User: The target is an HPr domain-containing protein from Enterovibrio.

Target sequence: MEEHVKAKVWLTGGFDLHVRPAARLARLMQGYDARVELAETVDGPWVCATRQAALVRLKLRSDYPVYIRASGQDKIAAMSVIVDCLEGVDCQQRENR

Starting nanobody, numbered sequentially: EVQLVESGGGLVQPGGSLRLSCTASGMSGAIISMGWYRQAPGNQRELAATITSGRITRYADSVKGRFTISRDKNTVYLQMNSLKPEDTAVYYCHLFIIDPDEIIYSYWGQGTQVTVSS

Model: All structures and outcomes here are computed predictions, with no binding measurements behind them.

User: The first mutant is I104G. The binder's Ile104, in CDR3, packs against the target's Val5 and Met79 and makes a backbone hydrogen bond with Lys6. What does glycine do?

Model: Computed binding goes down from the starting design. No reliable pose emerges, so the new contacts are unknown. Glycine probably leaves the hydrophobic patch uncovered and loosens the backbone.

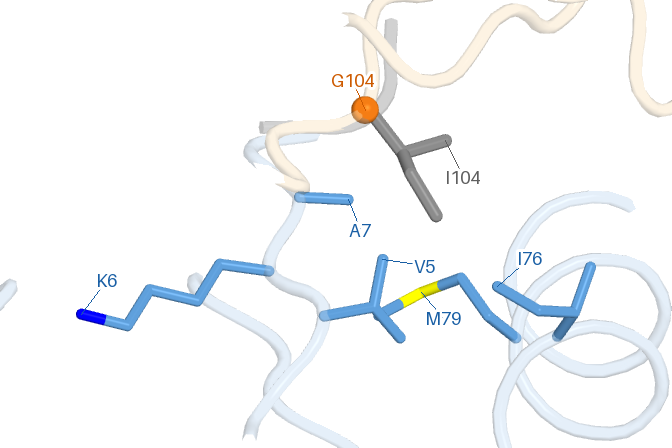
I104G beside the target's Val5, Lys6 and Met79, with the old side chain gray, the new residue orange and target residues blue. Each close-up shows one of several predicted models, with close polar atoms joined by dashes; only those that persist from model to model count as bonds in the text.

User: What about I32L+I104T? Besides Ile104, this changes Ile32 in CDR1, which only grazes the target's Ile76.

Model: It scores far below the start, and its placement is uncertain. Threonine may be too small and polar for Val5 and Met79, though either substitution could be responsible.

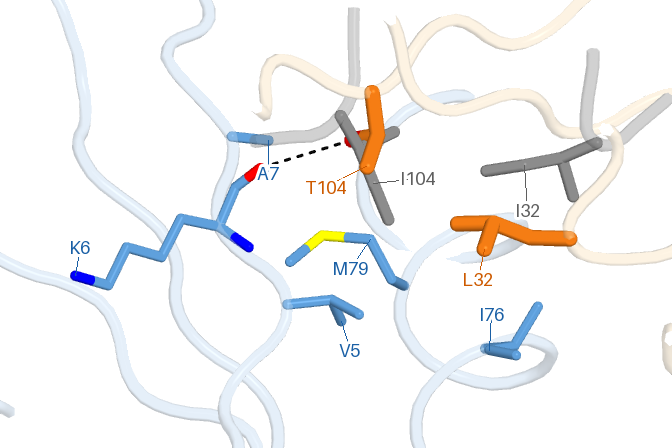
I32L+I104T near the target's Val5, Ile76 and Met79.

User: I103V+S106Q changes two CDR3 residues. Ile103 brushes the target's Lys6, and Ser106 hydrogen-bonds to its Glu87. How does it fare?

Model: It is predicted to bind much more weakly than the start. Without a dependable pose, I cannot tell whether the smaller valine or the longer glutamine does the damage.

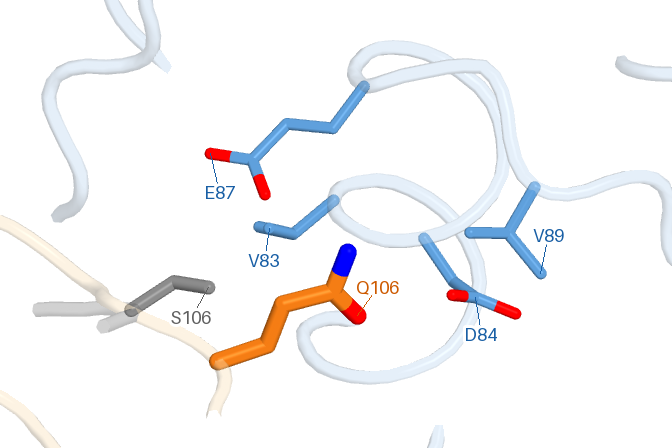
S106Q near the target's Val83, Asp84 and Glu87.

User: And I103A alone, at that light contact with Lys6?

Model: Computed binding falls steeply from the start, again with no settled pose. So faint a contact does not explain the drop, but side-chain bulk here may matter more than it appears to.

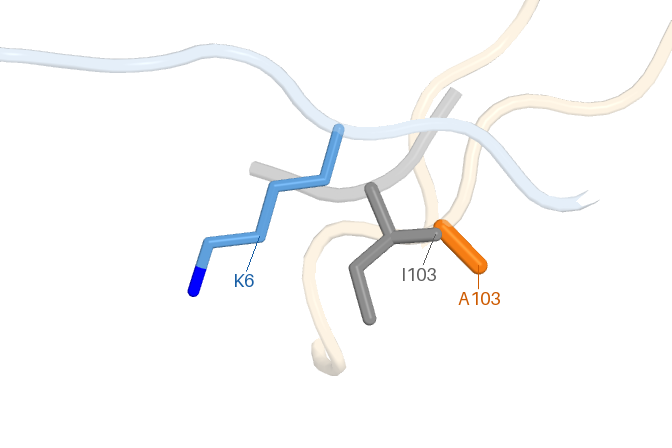
I103A beside the target's Lys6.

User: I103L+S106N revisits the residues touching the target's Lys6 and Glu87. What happens?

Model: The pair is predicted to be strongly deleterious relative to the start, and the complex is poorly defined. Leucine keeps the size of isoleucine, so its branching or the asparagine could be at fault.

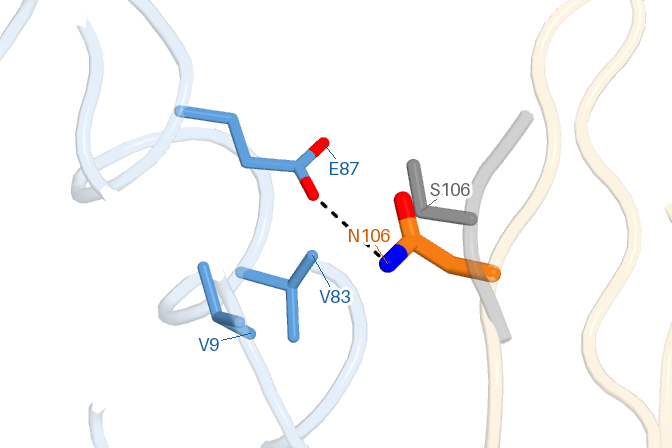
S106N near the target's Val9, Val83 and Glu87.

User: What does I104F do, putting a ring where isoleucine meets the target's Val5 and Met79?

Model: It scores far below the start and has no trustworthy pose. With glycine also unfavorable, this site seems to need a particular size and shape, which isoleucine supplies.

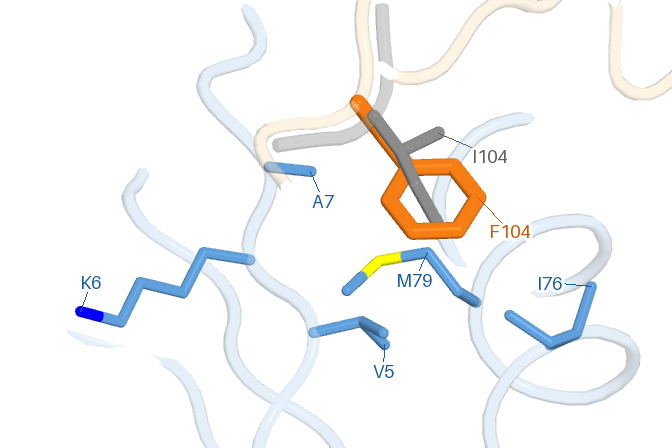
I104F near the target's Val5, Lys6 and Met79.

User: How about I103W, replacing the isoleucine that brushes the target's Lys6?

Model: This mutant is predicted to bind much more tightly than the start and becomes the current lead. Trp103 packs against the target's Lys6, Ala7, Val42 and Tyr67. Its broad ring probably covers a surface that smaller aliphatic side chains cannot reach.

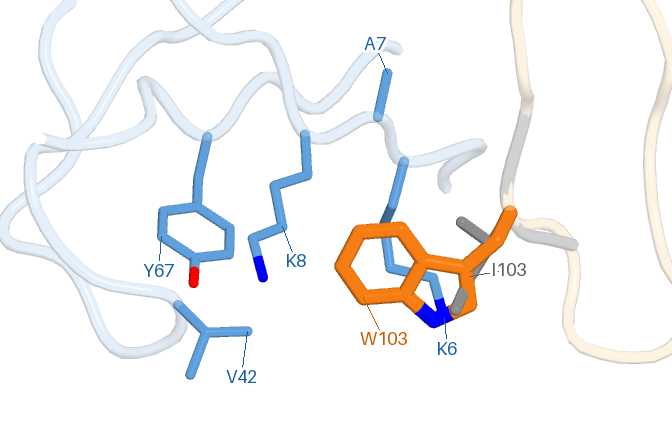
I103W with the target's Lys6, Ala7, Val42 and Tyr67.

User: Next is E102N on that lead. Glu102, in CDR3, makes a backbone-to-backbone hydrogen bond with the target's Lys6.

Model: Computed binding goes up, so the current lead now carries E102N+I103W. Asn102 keeps the backbone bond and adds a hydrogen bond to the backbone of the target's His4. That bond may help, as may removing a negative charge near the target's Glu3.

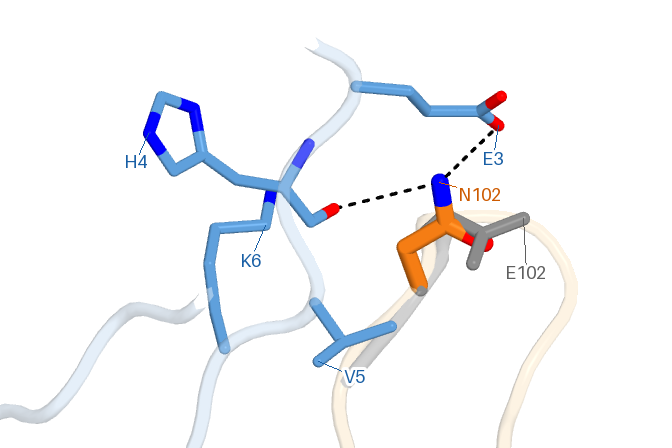
E102N beside the target's Glu3, His4, Val5 and Lys6.

User: What about R58E+F96R? In the current lead, Arg58 in CDR2 forms a salt bridge with the target's Glu95, and Phe96 in CDR3 packs on its Met79, Ser80 and Val83.

Model: The pair scores above the current lead, and both substitutions carry forward. Glu58 forms a salt bridge with the target's Arg94. Arg96 packs against and hydrogen-bonds to Ser80, and forms a salt bridge with Asp84. The binder's Ser106 and Trp108 lose their hydrogen bonds to the target's Glu87. Charge pairing plausibly outweighs the losses, but neither substitution can take the credit alone.

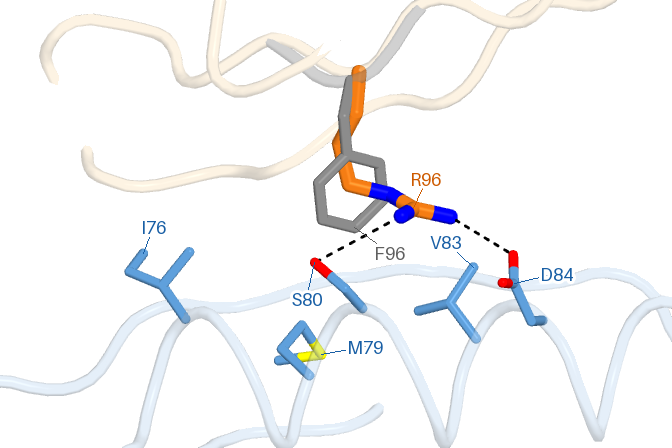
F96R beside the target's Met79, Ser80, Val83 and Asp84.

User: In the current lead, Asn102 touches the target's Val5 and hydrogen-bonds to the backbones of His4 and Lys6. What does N102S do?

Model: It is predicted to be neutral, so the lead stands. Ser102 retains only the backbone bond to Lys6. The His4 bond therefore looks dispensable, and the earlier gain may owe more to removing glutamate.

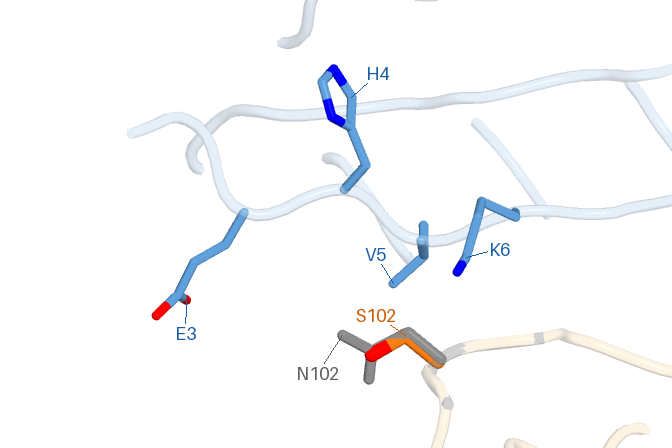
N102S beside the target's His4, Val5 and Lys6.

User: R96K+N102F changes that asparagine along with the arginine that holds the target's Ser80 and Asp84. What is the result?

Model: It scores about level with the current lead, which stays. Lys96 keeps the Asp84 salt bridge and packs on Ser80 and Val83, without the hydrogen bond. Phe102 rests on the target's Glu3 and keeps the Lys6 backbone bond. The binder's Ser106 and Trp108 regain their bonds to Glu87, and its Gln44 touches Val89. Preserving the positive charge may be enough, although gains and losses could be cancelling.

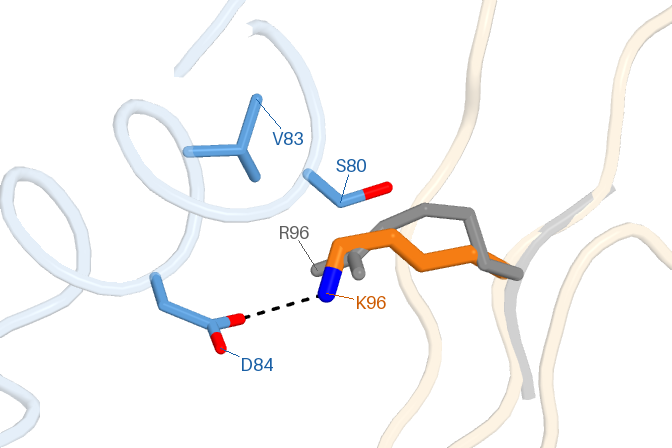
R96K beside the target's Ser80, Val83 and Asp84.

User: And I98Y+N102L? Ile98, in CDR3, lightly touches the target's Val5 and Ile76, while Asn102 contacts His4, Val5 and Lys6.

Model: Computed binding goes down against the current lead. Tyr98 packs on Val5, and Leu102 on Glu3 while keeping the Lys6 backbone bond. The binder loses the hydrogen bonds from Arg96 to Ser80 and from Asp101 to Lys6. The ring may displace the loop, but this pair cannot establish that.

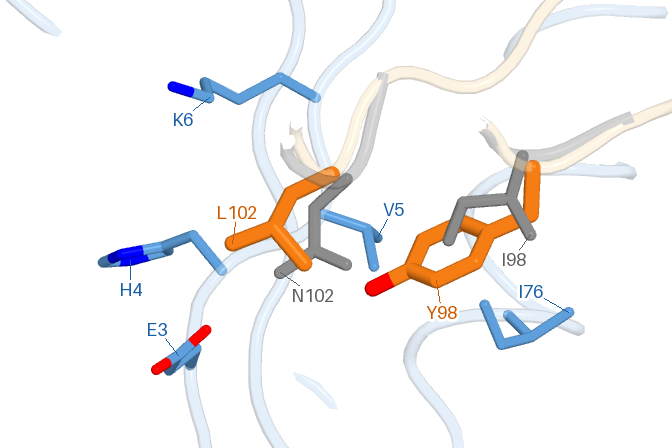
I98Y+N102L near the target's Glu3, Val5, Lys6 and Ile76.

User: What does I98F do alone, at the same light contact with Val5 and Ile76?

Model: It is predicted to bind more weakly than the current lead. Phe98 packs on the target's Val5 and Trp103 gains contact with Lys8, but Asp101 and Asn102 lose their hydrogen bonds to Lys6 and His4, respectively. Both aromatic variants lose the Asp101 bond, suggesting that a ring here shifts CDR3.

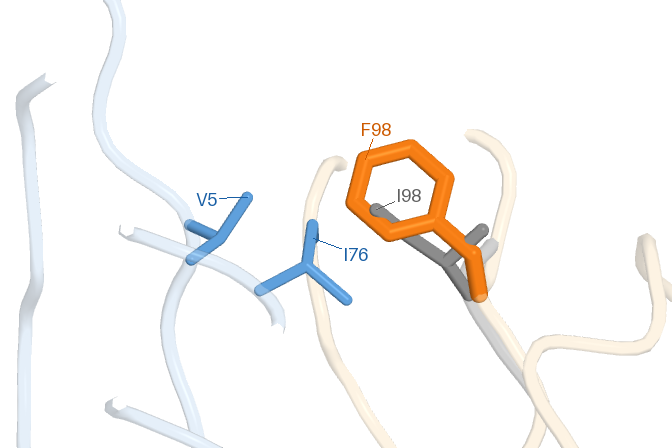
I98F beside the target's Val5 and Ile76.

User: How does R96N+N102Y compare? It replaces the arginine at the target's Ser80 and Asp84 and the asparagine at its His4, Val5 and Lys6.

Model: The combination is predicted to be deleterious relative to the current lead. Asn96 makes no lasting target contact, while Tyr102 packs on Glu3 and keeps the Lys6 backbone bond. The binder's Trp108 leaves Val89, and its Glu46 sits near the target's like-charged Asp90. Losing the Asp84 salt bridge is a likely cost, though tyrosine may contribute.

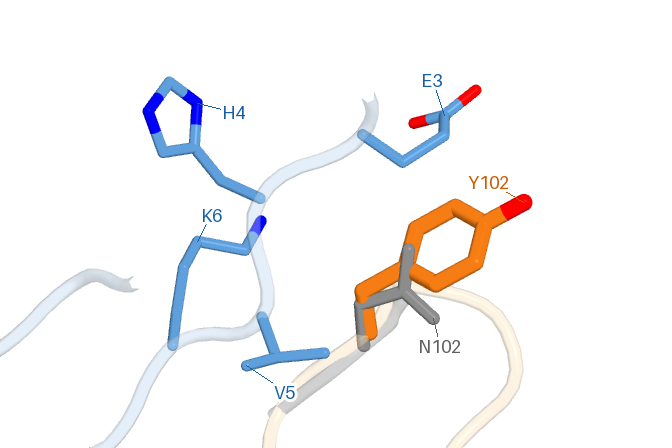
N102Y beside the target's Glu3, His4, Val5 and Lys6.

User: What about N102K, putting a positive charge at the residue touching His4, Val5 and Lys6?

Model: Computed binding is essentially unchanged, and the current lead is kept. Lys102 makes only the Lys6 backbone bond, with no salt bridge to the target's Glu3. As with serine, the backbone seems to do the work.

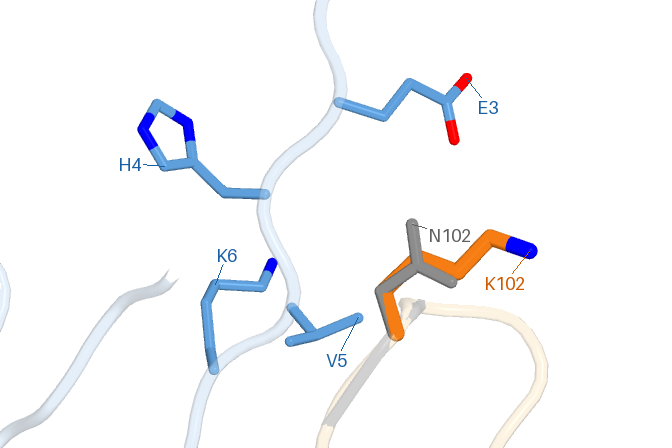
N102K beside the target's Glu3, His4, Val5 and Lys6.

User: And R96Q+N102Y, again replacing the arginine at Ser80 and Asp84 and the asparagine at His4, Val5 and Lys6?

Model: It scores below the current lead. Gln96 hydrogen-bonds to the target's Ser80 but cannot form the Asp84 salt bridge. Tyr102 packs on Glu3 and keeps the Lys6 backbone bond, and the binder's Glu46 again approaches Asp90. Compared with lysine, this suggests that charge at 96 matters more than the Ser80 bond, although both mutants with an amide there also carry Tyr102.

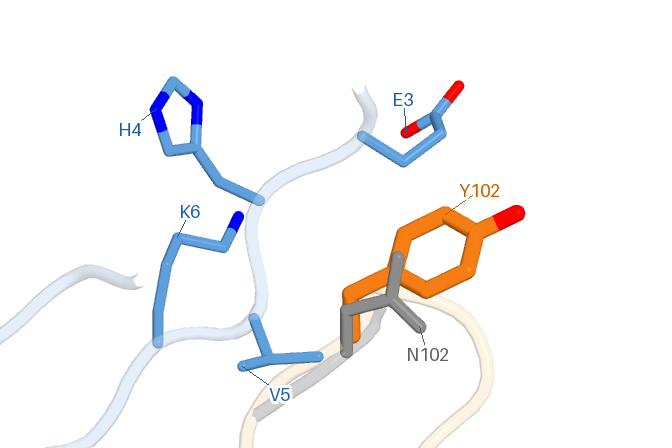
N102Y, from R96Q+N102Y, near the target's Glu3, His4, Val5 and Lys6.

User: Which design is best overall, and what does this target want from a binder?

Model: The best is R58E+F96R+E102N+I103W, predicted to bind much more tightly than the start, with a confidently modelled interface.

Final sequence: EVQLVESGGGLVQPGGSLRLSCTASGMSGAIISMGWYRQAPGNQRELAATITSGRITEYADSVKGRFTISRDKNTVYLQMNSLKPEDTAVYYCHLRIIDPDNWIYSYWGQGTQVTVSS

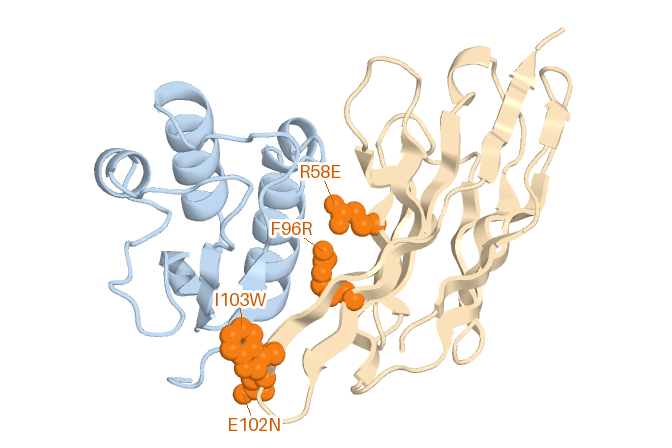
The final complex, with the target pale blue, the binder pale orange and the side chains that differ from the start as orange spheres.

The predictions favor a CDR3 whose backbone pairs with the target's strand at Lys6. They favor tryptophan at binder position 103, covering the target's Lys6, Ala7, Val42 and Tyr67, and isoleucine at 104 against Val5 and Met79. Position 102 accepts asparagine, serine or lysine, each apparently preferable to glutamate.

They also favor a positive side chain at binder position 96 facing the target's Asp84, together with glutamate at 58 facing Arg94, although neither is tested alone. The framework's Tyr37, Gln44, Arg45 and Trp108 hold the target's Asp84 and its loop from Gly88 to Asp90, and are never varied.

The predictions argue against alanine at 103, glycine or phenylalanine at 104 and aromatic rings at 98. Less certainly, because they appear only in pairs, they disfavor uncharged amides at 96 and amides in place of Ser106.